Side-chain chemistry of a minibinder against a helix-turn-helix protein

A serine near the start of a helix marked this site on the target, a helix-turn-helix protein from Bacillota, or possibly one domain of it. Acidic side chains of the starting design, an 82-residue minibinder, gathered around that serine. All structures and effects on binding described here were computed, not measured.

Target sequence: MLNEKIKLFMRERGIKQSFLKNKLGMTASTCNAMLNGNRGISAEEYFKICDALKVPLDYFKDIENEEV

Starting binder sequence: GESEEAISLLIEAAEDYKNGDPKAKKKIKKLKKLPLTREQIKEAMKEHPDYIDDIADVIEELNDPEVEELLDDVLDEILEEQ

Folding the sequences together gives this model.
């Protein structure tokens, strides 16, 4: 699941969800729901996540595809 | 005790907030008068994990920067525990 890969990336690097919510202009509740899979991640949100985390747009797609 | 009353009020406000019930506003006003602690916020979220996001919304409606910092700390802690 994409949200779980993002959470793992953040945990491994000590990146707090509070940092991510502030970078994306989300409320704490919206960002937490997104990271826990309780809402979807839009393409626009995905671009902002990759920018905030300083990874290329295909970073999480490669990890997700490896499970095929 | 008073700690349990704060936790219950937080959960009840979150439920009303989720449902769009105007009673949430009255409970939020009551919550503004309580000295909420990090432990109370964390306990409420752990007892009702399905309301975590609604509890966060309620807390943000308090417009109290100190409590919002506690919220951020608790959410960061809960997320790391998962």
């Amino acid at each position: 699941m994409l949200n779980e890969k993002i959470k793992l990336f953040m945990r491994e690097r000590g990146i707090k969800q509070s940092f991510l919510k502030n970078k994306l202009g989300m409320t704490a509740s919206t960002c937490n729901a997104m990271l826990n899979g309780n809402r979807g991640i839009s393409a626009e949100e995905y671009f902002k996540i990759c920018d905030a985390l300083k990874v290329p747009l295909d970073y999480f797609k490669d990890i997700e595809n490896e499970e095929v | 005790g008073e700690s349990e009353e704060a936790i219950s009020l937080l959960i009840e406000a979150a439920e009303d907030y989720k449902n769009g019930d105007p009673k949430a506003k009255k409970k939020i006003k009551k919550l503004k008068k309580l000295p909420l602690t990090r432990e109370q916020i964390k306990e409420a979220m752990k007892e009702h994990p399905d309301y975590i996001d609604d509890i966060a919304d309620v807390i943000e409606e308090l417009n109290d920067p100190e409590v919002e910092e506690l919220l951020d700390d608790v959410l960061d802690e809960i997320l790391e525990e998962q």

The serine was the target's Ser29. Binder helix 4 met it and nearby residues through Asp53, Ala56, Asp57 and Glu60. Binder helix 5 set Asp72 and Asp76 against the target stretch from Lys16 to Lys21, Leu75 against target Ala28 and Asn32, and Leu79 against target Lys7, Arg11 and Gln17. Every mutation was made in the binder, and each variant was compared with its parent, the best design up to that point.

The Ala6Val variant was predicted to bind more tightly than the starting design. Neither alanine nor valine at this helix 1 position made steady contact with the target. Elsewhere, binder Glu60 gained a hydrogen bond to the backbone of target Ser29, and binder Asp76 gained one to target Gln17. The bulkier valine may have adjusted how the binder's helices sat together. This variant became the parent.

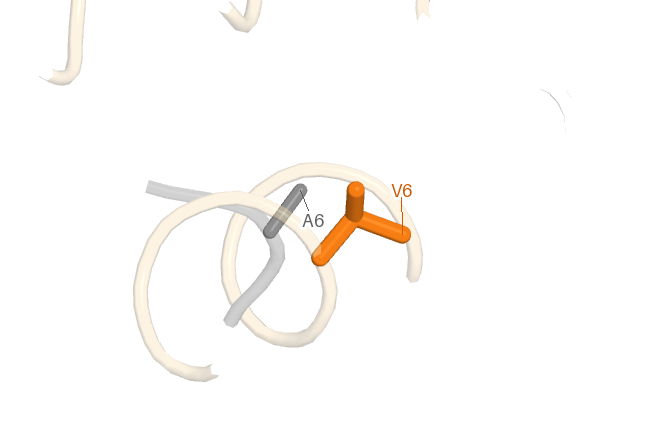
Ala6Val, with the old side chain in gray and the new one in orange; target residues, blue in the close-ups, were too distant to draw here. Here and below, any dashes link polar atoms that lie close in one sampled model; some don't hold up in repeat predictions, and the text doesn't count them.

When Leu75His was introduced, the prediction was far looser binding. The leucine, on helix 5, had rested against target Gln17, Ala28 and Asn32, whereas the histidine variant could not be placed reliably. Even polar residues offer carbon surfaces for packing, and a flat, polar ring probably suited these less well than leucine did. Leu75 stayed.

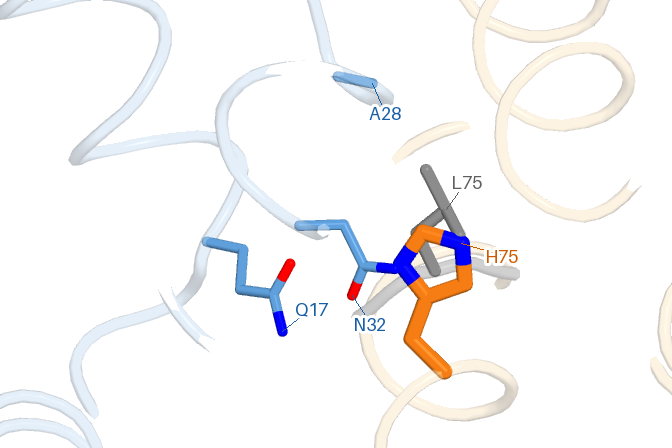
Leu75His beside target Gln17, Ala28 and Asn32.

The computed interface for Lys26Ala was about as good as the parent's. This helix 2 position had no lasting contact with the target before or after, so removing its positive charge apparently mattered little. The mutation was not carried forward.

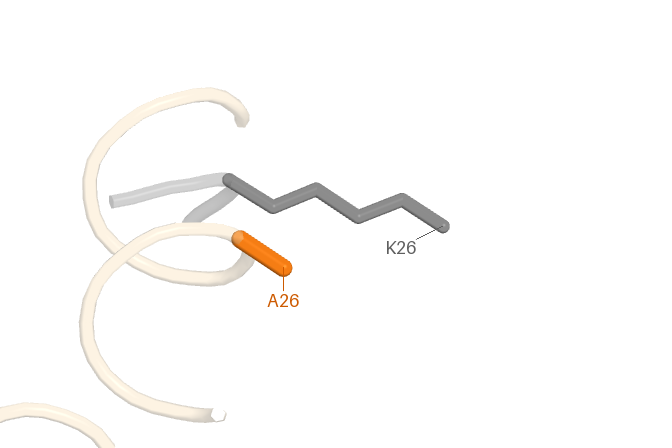
Lys26Ala, with no target residue near enough to draw.

Predicted affinity for Glu60Met was compromised. The glutamate, on helix 4, had hydrogen-bonded to the backbone of target Ala28 and Ser29, and with methionine no dependable arrangement emerged. The first turn of a helix exposes backbone NH groups that suit a carboxylate, and methionine presumably could not satisfy them. The parent was retained.

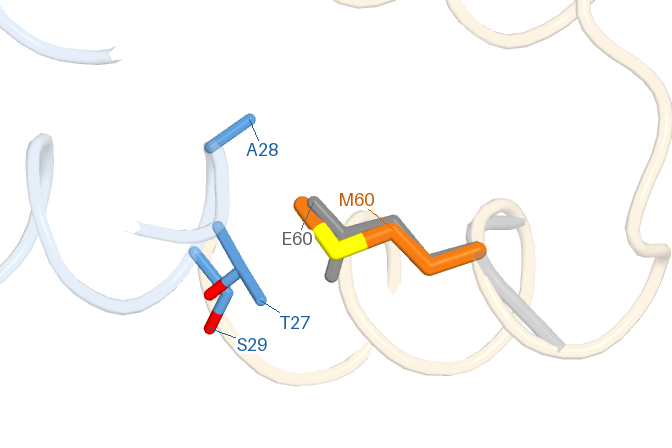
Glu60Met laid onto the parent's pose, with target Thr27, Ala28 and Ser29.

The Ile52His variant was expected to bind less tightly than the parent. The isoleucine, on helix 4, had only grazed target Asn32, yet histidine left the binder's placement uncertain. So faint a contact did not explain the loss, although the isoleucine may have supported the binder's own packing. It was kept.

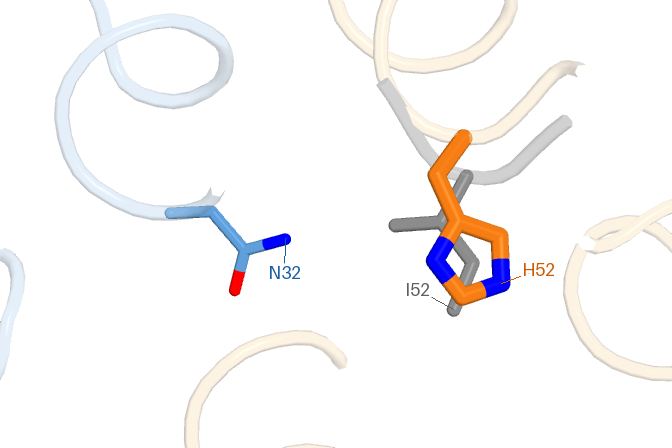
Ile52His near target Asn32.

Introducing Gln82Leu gave looser predicted binding. The glutamine, in the loop that ends the binder, had hydrogen-bonded through its backbone to target Arg11, and the variant gave no trustworthy complex. Leucine has the same backbone, so that bond did not readily account for the result. The variant was set aside.

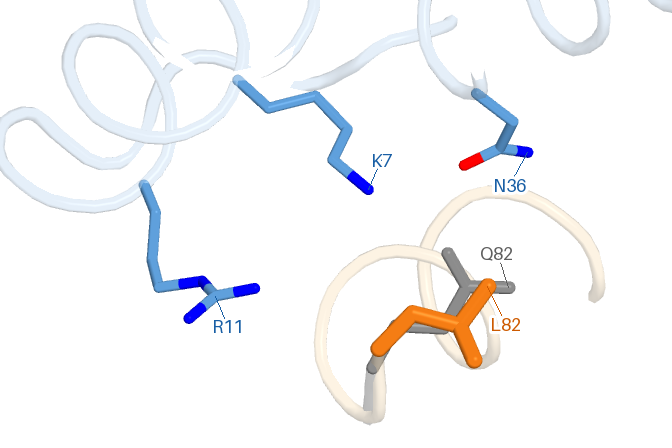
Gln82Leu with target Lys7, Arg11 and Asn36.

The modelled interface for Asp72Arg was far worse than the parent's. On helix 5, the aspartate had lain against target Ser18 and formed a salt bridge with target Lys21. With arginine, no clear binding position was found. The likely reason was that a longer, positive side chain both removed the salt bridge and faced the lysine with a like charge. Asp72 remained.

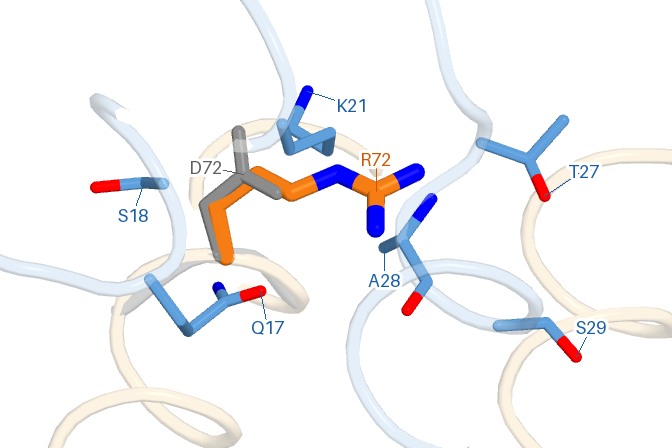
Asp72Arg laid onto the parent's pose, with target residues including Gln17, Ser18 and Lys21.

Computed affinity for Asp76Gln was severely compromised. This helix 5 aspartate had packed against target Lys16 and hydrogen-bonded to both the backbone and the side chains of target Gln17 and Ser18. The glutamine variant could not be positioned with confidence. Here too a carboxylate met the start of a target helix, and glutamine, though able to form hydrogen bonds, probably lacked the charge and geometry to replace it. The mutation was dropped.

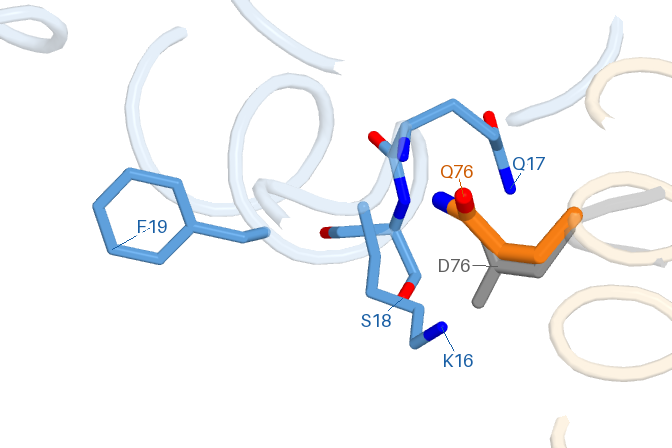
Asp76Gln laid onto the parent's pose, with target Lys16, Gln17, Ser18 and Phe19.

The Leu71Met variant was predicted to hold the target less tightly than the parent. Leucine at this helix 5 position had packed against target Ala28, which methionine only brushed. Binder Asp53 exchanged its backbone hydrogen bond to target Ser29 for packing and lost touch with target Ala33, while binder Glu60 lost its bond to the backbone of that serine. A new backbone hydrogen bond from binder Leu75 to target Gln17, and packing of binder Leu79 against target Leu35, evidently did not compensate. The branched leucine may have seated the binder better than flexible methionine, and it was kept.

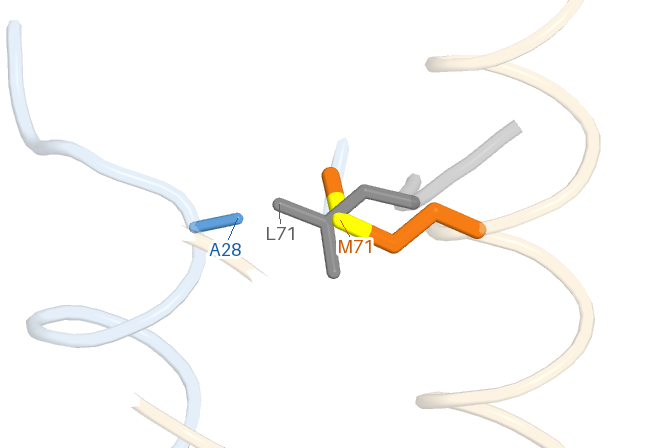
Leu71Met next to target Ala28.

When Ala56Met + Asp76Ile was introduced, modelled binding became far looser. In the parent, binder Ala56 had sat against target Ser29, and binder Asp76 had engaged target Lys16, Gln17 and Ser18. The variant's placement was too uncertain to assign contacts. Losing the aspartate could have sufficed, given the result with Asp76Gln, so the effect of methionine at position 56 remained unknown. Neither mutation was adopted.

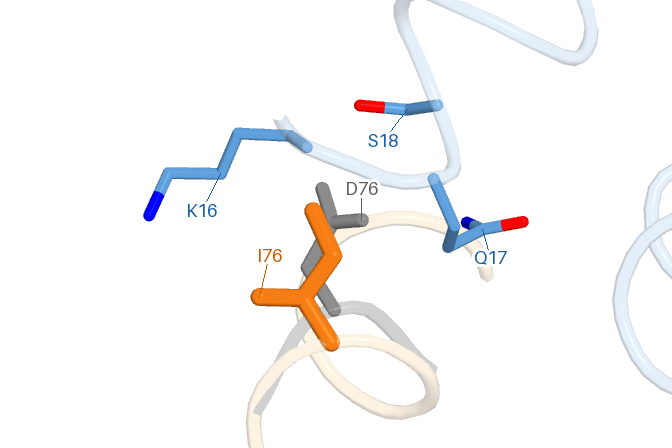
Asp76Ile laid onto the parent's pose, with target Lys16, Gln17 and Ser18.

The predicted interface for Glu60Asp + Glu80Asp was worse than the parent's. Binder Glu60 had reached the backbone of target Ala28 and Ser29, and Glu80, on binder helix 5, had formed a salt bridge with target Lys16. No reliable complex emerged with the aspartates. Both mutations preserved charge but shortened the side chain, which suggested that reach mattered at one position or both. The parent stood.

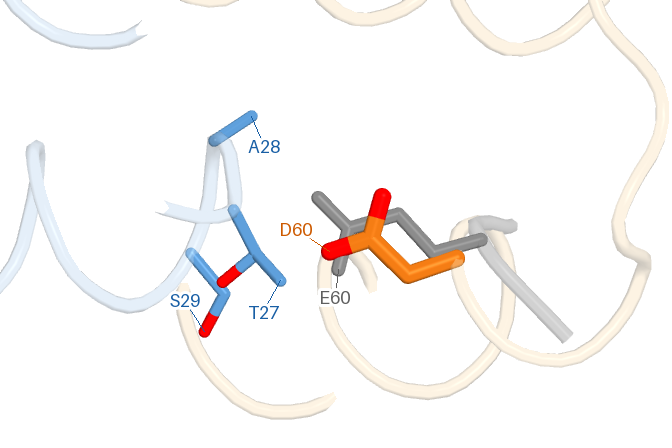
Glu60Asp with target Thr27, Ala28 and Ser29.

Predicted affinity for Leu79Phe + Glu80Met was greatly improved. On helix 5, the leucine had packed against target Lys7 and Gln17, with a backbone hydrogen bond to target Arg11. Phenylalanine spread across target Lys7, Met10, Arg11, Gln17 and Leu35. Next door, methionine replaced the salt bridge with packing against target Arg11, Gly14, Ile15 and Lys16. Binder Leu75 lost its contact with target Asn32, and binder Asp76 its bond to the side chain of target Gln17. Broader burial of nonpolar surface, including the carbon stems of lysine and arginine, probably outweighed these losses, though neither mutation could be credited alone. Both joined Ala6Val in the new parent.

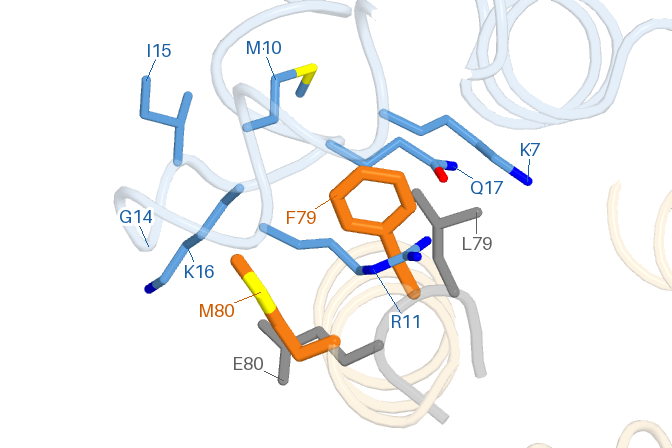
Leu79Phe + Glu80Met among target Lys7, Met10, Arg11, Gly14, Ile15, Lys16 and Gln17.

The Ile52Ala + Gln82Leu variant was computed to bind less tightly than this parent. Alanine gave up the isoleucine's faint contact with target Asn32. Binder Gln82 had only skimmed target Lys7, Arg11 and Asn36, and leucine there made a backbone hydrogen bond to the arginine. Binder Asp53 gained a hydrogen bond to target Asn38 and binder Leu75 regained target Asn32, while binder Met80 lost target Arg11. These mixed changes offered no clear explanation, but the outcome agreed with the earlier single mutations at both positions. The pair was discarded.

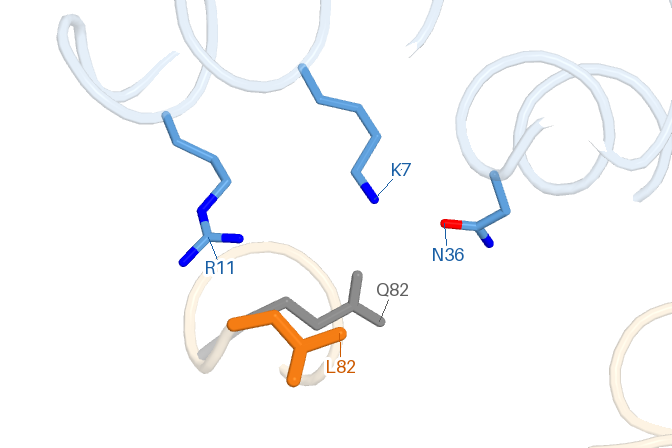
Gln82Leu in the double variant, with target Lys7, Arg11 and Asn36.

Introducing Asp53Ser left predicted binding about steady. Serine preserved this helix 4 residue's backbone hydrogen bond to target Ser29 and its hydrogen bond to target Asn32, losing only the packing against target Ala33. A small, neutral polar side chain therefore seemed sufficient, but without a gain the parent kept Asp53.

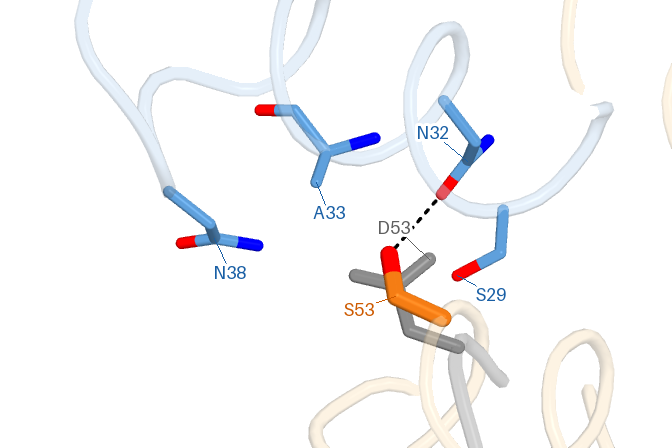
Asp53Ser with target Ser29, Asn32, Ala33 and Asn38.

The computed interface for Asp57Glu was better than the parent's. The aspartate, on helix 4, had hydrogen-bonded to target Ser29, which the longer glutamate scarcely contacted. Instead, binder Glu60 gained packing and a hydrogen bond with that serine, and binder Asp53 traded its backbone bond to the serine for a hydrogen bond to target Asn38. The benefit may thus have come from rearranged neighbours. This variant became the parent.

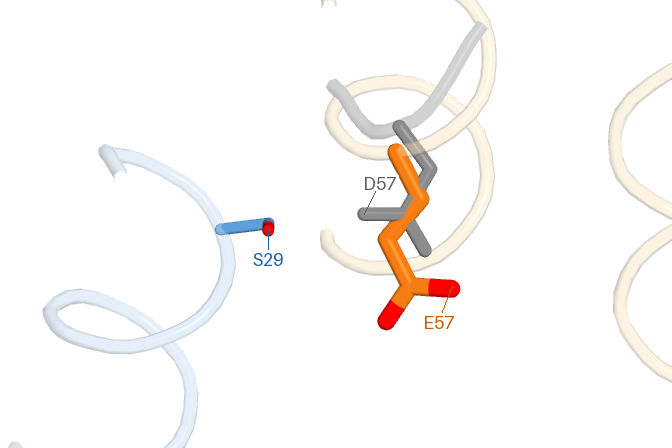
Asp57Glu near target Ser29.

Modelled affinity for Asp76Pro + Met80Phe was sharply reduced. Binder Asp76 had packed against target Lys16 and Ser18 and hydrogen-bonded to target Gln17 and Ser18, while binder Met80 had rested on target Gly14. The variant found no convincing position on the target. Proline removed the carboxylate and may also have distorted helix 5, but the phenylalanine's share could not be separated out. Neither mutation was kept.

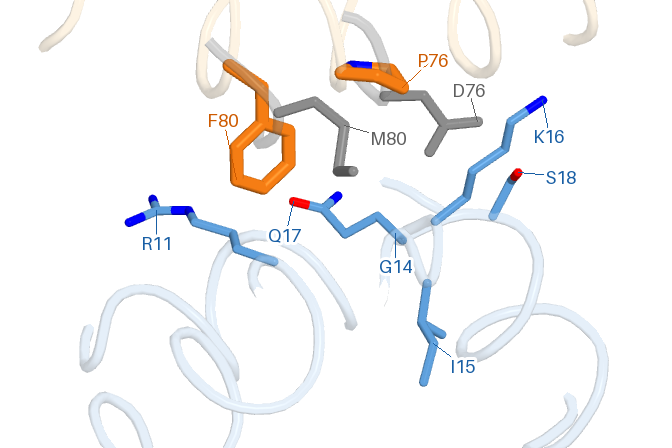
Asp76Pro + Met80Phe laid onto the parent's pose, with target Arg11, Gly14, Ile15, Lys16, Gln17 and Ser18.

The best design overall carried Ala6Val + Asp57Glu + Leu79Phe + Glu80Met. Its interface was modelled with confidence, and it was predicted to bind far better than the starting design.

Final binder sequence: GESEEVISLLIEAAEDYKNGDPKAKKKIKKLKKLPLTREQIKEAMKEHPDYIDDIAEVIEELNDPEVEELLDDVLDEIFMEQ

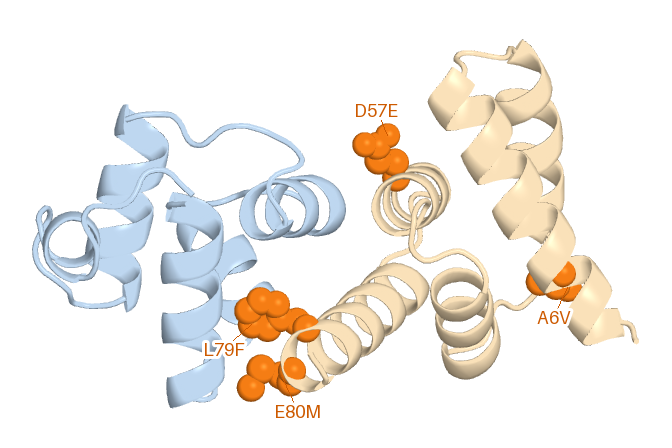
The whole final complex, with the target in pale blue, the binder in pale orange, and side chains that differ from the start as orange spheres.

Against this target, the predictions favored acidic binder side chains at the starts of the target's helices: Asp76 at target Gln17 and Ser18, and Glu60 at target Ala28 and Ser29, with Asp72 paired to target Lys21. Between them, they favored leucines at binder positions 71 and 75 over target Ala28. They also favored large nonpolar residues at binder positions 79 and 80, tested as a pair, with phenylalanine reaching target Met10 and Leu35 and methionine lying on target Gly14. In the binder, Val6 and Glu57 appeared to help indirectly, position 53 accepted aspartate or serine, and Ile52 and Gln82 were preferred to the replacements tried. The changes they most strongly disfavored were removing the carboxylate at binder position 76, reversing the charge at 72, and placing a polar ring at 75.